# Mutational analysis of a nanobody designed against an Okeania DUF98 protein

The target was a DUF98 domain-containing protein from an unclassified Okeania.

Target sequence: MRNILAFLTKFGSIDRDIWQLQLSKGEKVIERKIFLKGKISSRNYIYAESILALERLEENFRKELLETQTPIGKVWRQQRIETFKEIVETGKKPVGELSKYFSVPPESNLLFRSYCVLTNGKSVMMITEHFPESYFLED

Starting nanobody, numbered sequentially along the chain: QVQLVESGGGLVQPRGSLRLSCAASGFTSSISWTSWYRQAPGKEREMVSTIRSKDGRTNYSDSVKGRFTISRDNAKNTVYLHMNSLKPEDTAVYYCNARTRSDTPWGQGTQVTVSS

This is the structural model for those sequences.
Amino acid sequence: MRNILAFLTKFGSIDRDIWQLQLSKGEKVIERKIFLKGKISSRNYIYAESILALERLEENFRKELLETQTPIGKVWRQQRIETFKEIVETGKKPVGELSKYFSVPPESNLLFRSYCVLTNGKSVMMITEHFPESYFLED
Amino acid sequence: QVQLVESGGGLVQPRGSLRLSCAASGFTSSISWTSWYRQAPGKEREMVSTIRSKDGRTNYSDSVKGRFTISRDNAKNTVYLHMNSLKPEDTAVYYCNARTRSDTPWGQGTQVTVSS
């Protein structure tokens, strides 16, 4: 089980198209940034960014998400909402400003994975997870 | 309200080509985006390509960029996926999906098999 540190929640109109989510500029979204810590290592293990299409979210889910720092997947489990994932993109990028939160050298890389989450066949959010590459190079 | 029917799947050799069709019927003016997804056995469904009705803007996942082309024939209410330079890893059931304001209907899927 992972500890959570939410570090930004922003509500408003999206300023760009998000084609992975079939979301057009001006639609209302909730953007959230969180860290998840490993229970064993005590390190920040995942940095996640999410874009939630506000009009597509069920009311109970939206209220819980706005009022807590609980990971989105845990909220769906607690509310017994069945979800499906669709992978959109994977890659690697420099750690940048996140080096201090991951306690890795600034020249390190992050592996990332973007996917969309569907409920009832409807794509409701996109999540991009970032992982320090160095954590997965050691056994 | 919107119904989608995929067609054009089949067996093809590596480096071959195939064209998939997604025919839409019903209240098709409500469609804002039409997308192709695929799912191989034991894998999660993944986005392949999408086209926006408003302006015809297209986007592709990195795995297919440069090899696949999405297009639309407005007269037929049909969206195509032109697949070139096919690889065995492109083997999957291909699904069409439409975004409307109220729902996101799916087609039944069409099988594409790229033999090695």

All structures and binding effects here were predicted, and experiments might show otherwise.

## Step 1: W33Q

In the nanobody's CDR1, W33 lay against target W19 and Q22 and hydrogen-bonded to the Q22 backbone. W33Q was predicted to disfavor complex formation severely, and the starting design remained the baseline. No reliable binding pose emerged, perhaps because glutamine could not replace the broad indole surface.

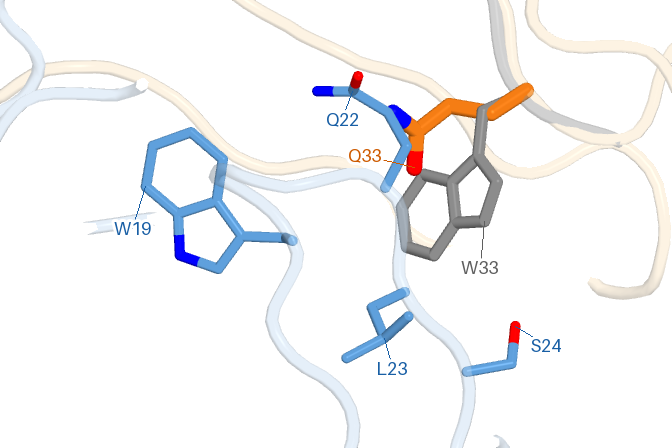
W33Q laid onto the earlier pose, with the old side chain gray, the new one orange, and target W19, Q22, L23 and S24 blue. Here and below, any dashes link polar atoms that lie close in one sampled model; the discussion ignores those that don't recur across predictions.

## Step 2: T50Q

T50, in CDR2, also rested on target W19. There was reason to expect that T50Q made binding much weaker. The variant could not be placed with confidence; a longer polar side chain may have fitted poorly beside the target's ring.

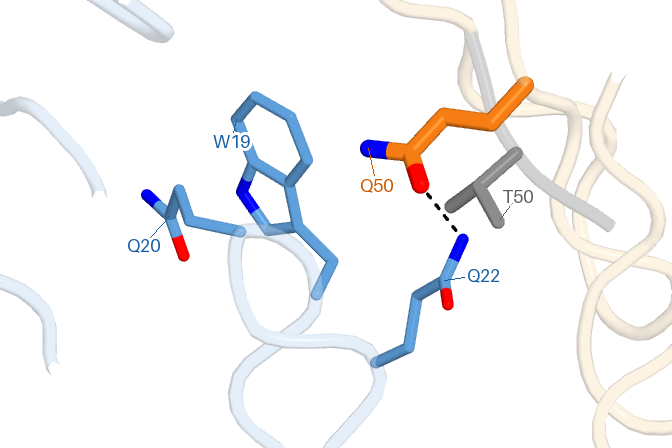
T50Q with target W19, Q20 and Q22.

## Step 3: R52W

CDR2 residue R52 formed a salt bridge with target D17. The R52W complex was predicted to be far less tight than the baseline. Its geometry was uncertain, but tryptophan's bulk and lack of charge were plausible causes.

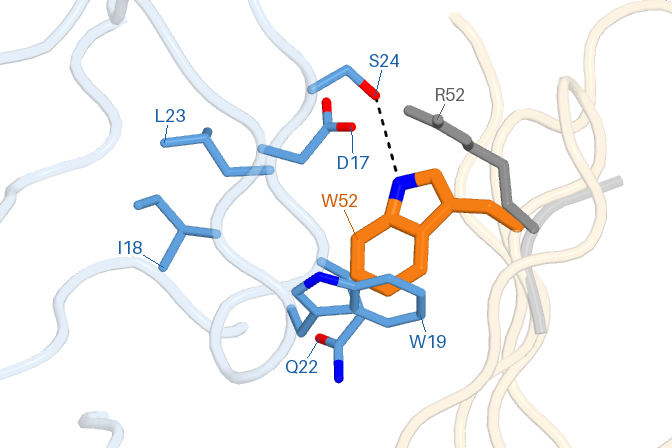
R52W among target residues including D17, W19 and S24.

## Step 4: S35W

S35, in CDR1, only grazed target Q22. The S35W variant was expected to bind far less avidly than the baseline. No dependable pose was found, possibly because the site had no room for a large ring.

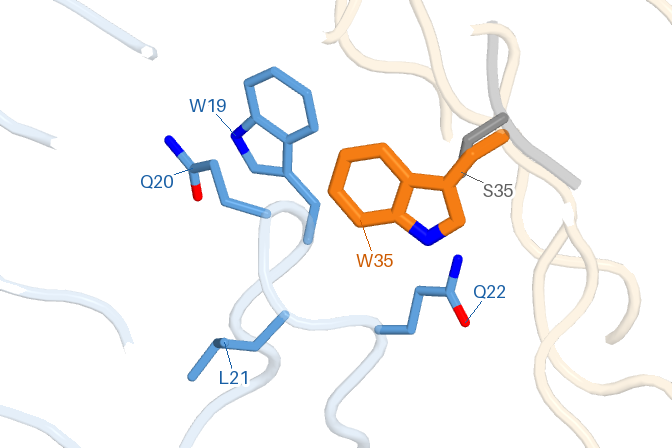
S35W with target W19, Q20, L21 and Q22.

## Step 5: N59I

N59, in CDR2, leaned against target W19. As modelled, N59I disfavored complex formation to a large degree. The variant had no convincing pose, which suggested that a branched hydrocarbon was a poor substitute for the flat amide.

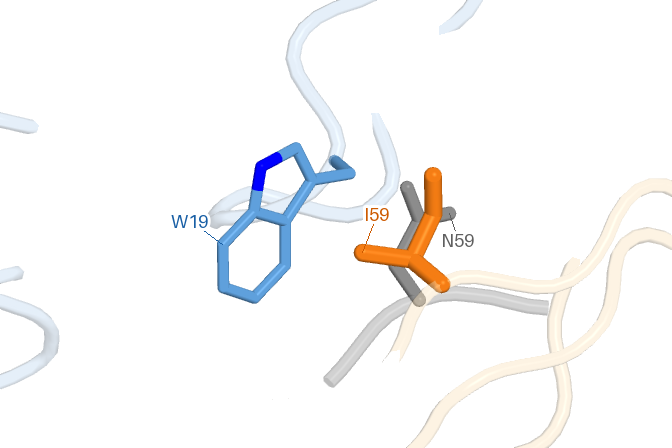
N59I beside target W19.

## Step 6: R99T

CDR3 residue R99 touched target Q22 and R56, bringing two positive charges close together. There was reason to expect that R99T made binding stronger, and the variant became the baseline. Threonine kept the Q22 contact without reaching R56, probably relieving repulsion between the arginines.

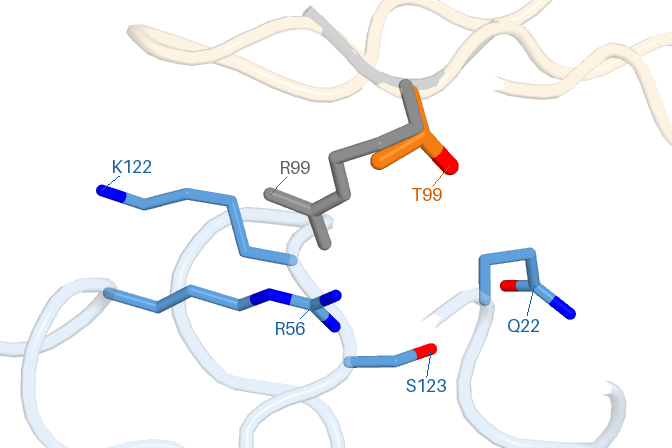
R99T with target Q22, R56, K122 and S123.

## Step 7: W33F

W33F put a smaller aromatic ring in place of the CDR1 indole that met target W19 and Q22. The modelled complex was far less tight than the baseline. F33 touched target W19, Q22 and L23 but lacked the hydrogen bond to the Q22 backbone. Nanobody R52 and R57 settled against target W19, and R57 lost its salt bridge to target D17. Since glutamine had also fared badly, the site seemed to need tryptophan's combination of size and a hydrogen-bond donor.

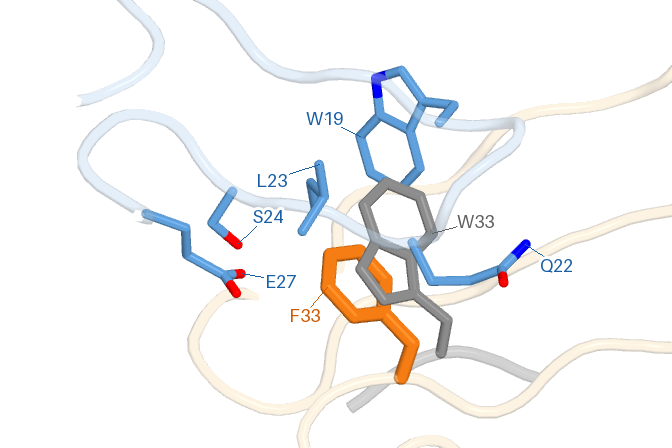
W33F with target residues including W19, Q22 and L23.

## Step 8: R52Y

In the baseline, nanobody R52 paired with target D17 and also hydrogen-bonded to target S24. The R52Y variant was predicted to bind less avidly. Tyrosine scarcely reached either partner, although nanobody W33 gained contact with D17. As with R52W, the missing positive charge was a probable cause.

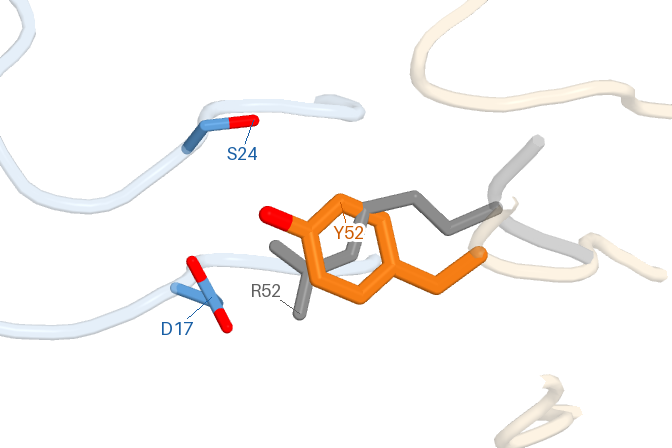
R52Y with target D17 and S24.

## Step 9: S35K

S35K placed a long, charged side chain where the CDR1 serine had brushed target Q22. The mutation was computed to disfavor complex formation strongly. Lysine lay against Q22 and hydrogen-bonded to it, but nanobody T99 lost its packing there, and framework Y37 switched its hydrogen bond from Q22 to target E86. The lysine apparently displaced better partners.

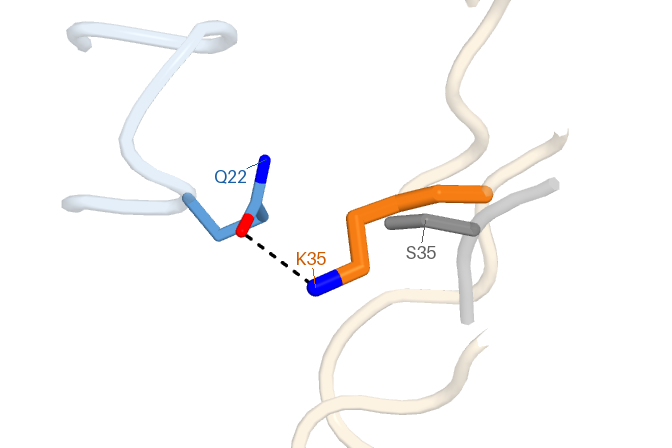
S35K beside target Q22.

## Step 10: N59V

N59V replaced the CDR2 amide lying on target W19 with a small branched hydrocarbon. Weaker binding was expected than for the baseline. Valine still met W19, and nanobody D62 no longer approached the like charge of target E89. However, nanobody Y37 lost its hydrogen bond to target Q22, and nanobody M47 its contact with target Q20, suggesting an unfavorable shift across the interface.

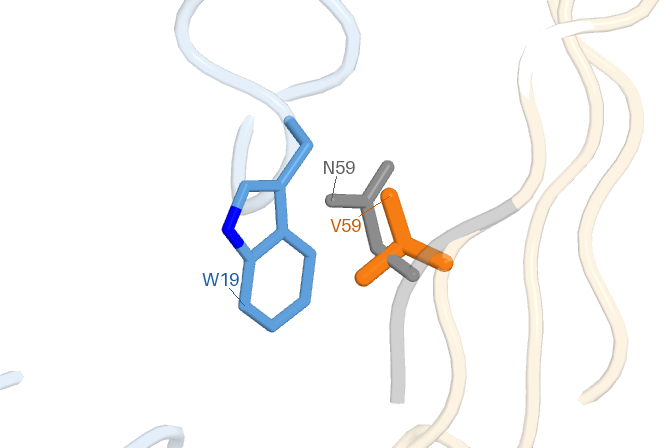
N59V beside target W19.

## Step 11: S35Y, D103N and T104L

Nanobody S35 lightly touched target Q22. In CDR3, D103 skimmed target K122, while T104 rested on K122 and hydrogen-bonded to the backbone of target G121. With S35Y, D103N and T104L, the complex was predicted to be far less tight than the baseline. No reliable pose resulted. Crowding at position 35 would fit earlier steps, but the three effects could not be separated.

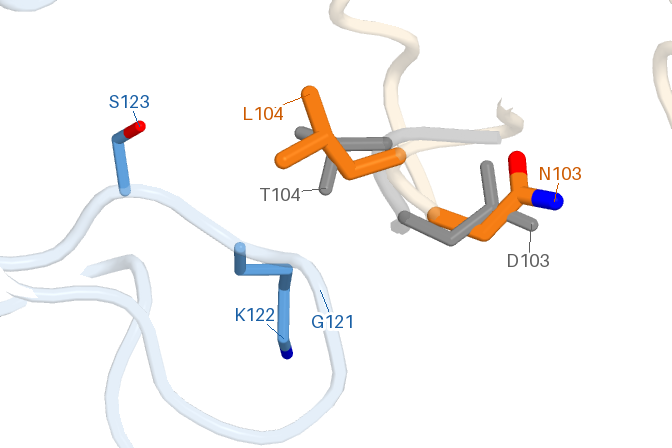
T104L and D103N laid onto the earlier pose, with target G121, K122 and S123.

## Step 12: S35G, T50D and S102V

Nanobody T50 lay on target W19, whereas S35 and CDR3 residue S102 made only marginal contact with target Q22 and K122, respectively. The variant carrying S35G, T50D and S102V was expected to bind far less avidly than the baseline. Its placement was uncertain. Burying an aspartate against W19 may have been costly, though this step isolated no single mutation.

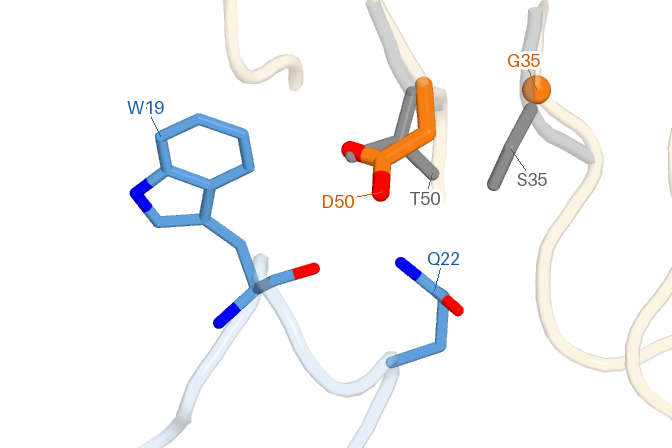
T50D and S35G laid onto the earlier pose, with target W19 and Q22.

## Step 13: S32Y, S53L and D103G

Neither S32 in CDR1 nor S53 in CDR2 touched the target consistently, and D103 in CDR3 only just reached target K122. Together, S32Y, S53L and D103G were predicted to disfavor complex formation greatly. No trustworthy pose emerged, and the original contacts did not explain the loss.

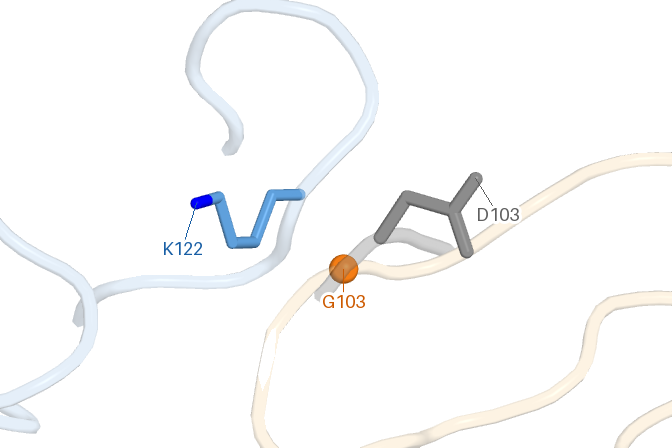
D103G beside target K122.

## Step 14: N59L

N59L exchanged the CDR2 asparagine against target W19 for a nonpolar residue of similar size. There was reason to expect much weaker binding than for the baseline. The variant could not be positioned reliably. Leucine branches farther from the backbone than isoleucine or valine, so the difficulty seemed to extend to branched aliphatic side chains generally.

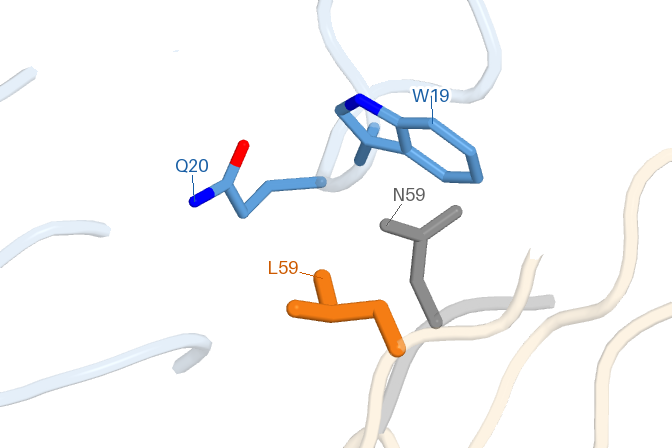
N59L with target W19 and Q20.

## Step 15: R52K, R57K and T58A

In CDR2, R52 and R57 both formed salt bridges with target D17, R52 also bonded to target S24, and T58 had no persistent contact. With R52K, R57K and T58A, the complex was predicted to be tighter than the baseline, and all three mutations were carried forward alongside R99T.

K52 lay against D17 and kept the salt bridge, while K57 and A58 made no lasting contact. Nanobody W33 gained contacts with target D17 and L23, although nanobody M47 left target Q20 and nanobody D55 came near the like charge of D17. The slimmer lysines may have let W33 sit more closely, but no mutation could be credited individually.

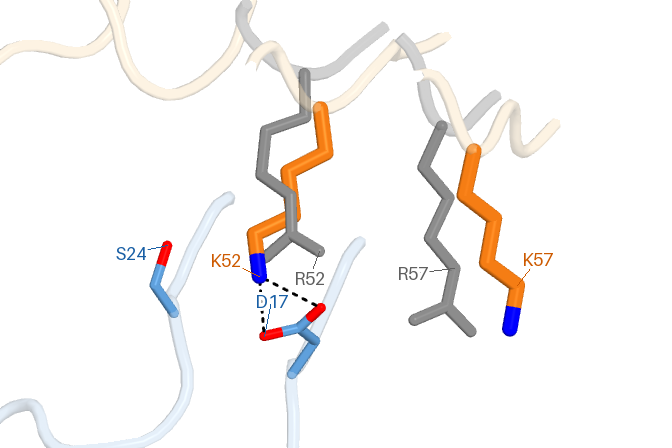
R52K and R57K with target D17 and S24.

## Step 16: N59G

N59G removed the CDR2 side chain that rested on target W19. The variant was expected to bind about as well as the baseline, which was retained. Glycine hardly touched W19, and nanobody D62 gained packing against target E89. The asparagine contact thus appeared dispensable, implying that isoleucine, valine and leucine had introduced a poor fit of their own.

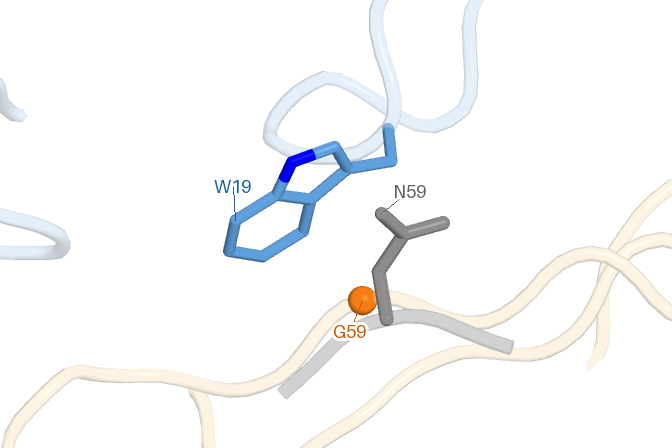
N59G beside target W19.

## Step 17: S35G

S35G, now made alone, removed the CDR1 side chain that grazed target Q22. It was predicted to favor complex formation and joined the baseline. Glycine remained at the edge of Q22, while framework E44 and E46 gained packing on target I87 and framework R45 formed a backbone hydrogen bond with it, partly restoring contacts of the starting design. Nanobody T104 lost its hydrogen bond to target G121. The extra room may have let the framework settle against the target strand. Although the baseline differed, this result also pointed away from S35G as the sole cause of the loss in step 12.

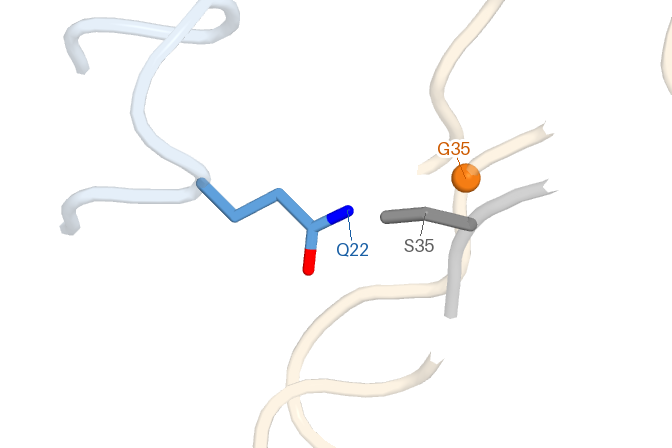
S35G beside target Q22.

## The resulting design and what the predictions favored

The best design carried S35G, R52K, R57K, T58A and R99T, and was predicted to bind far better than the starting nanobody.

Final sequence: QVQLVESGGGLVQPRGSLRLSCAASGFTSSISWTGWYRQAPGKEREMVSTIKSKDGKANYSDSVKGRFTISRDNAKNTVYLHMNSLKPEDTAVYYCNATTRSDTPWGQGTQVTVSS

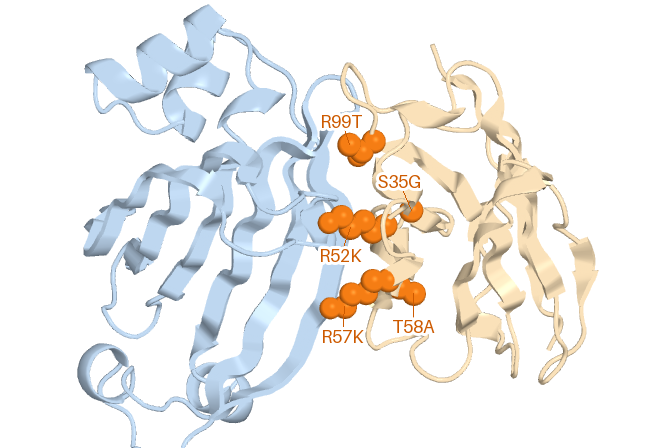
The whole final complex, with the target pale blue, the nanobody pale orange and the side chains that differ from the start as orange spheres.

The predictions favored a binder that surrounded target W19 and Q22 without crowding them. Nanobody W33, M47, T50 and N59 covered W19, while W33, Y37, N97 and T99 hydrogen-bonded to Q22. Framework residues 44 to 47 ran along the target strand, with backbone hydrogen bonds to target I87 and a salt bridge from R45 to target E86, and nanobody T104 and W106 met target G121. The framework contacts were never probed by mutation.

The preferred nanobody side chains were tryptophan at 33, glycine at 35, compact threonine at 50, a positive residue at 52 to pair with target D17, asparagine or glycine at 59, and a small neutral residue at 99 near target R56. The predictions argued against replacing W33, adding bulk at 35, placing glutamine or possibly aspartate at 50, trading the charge at 52 for an aromatic ring, and putting branched aliphatic residues at 59.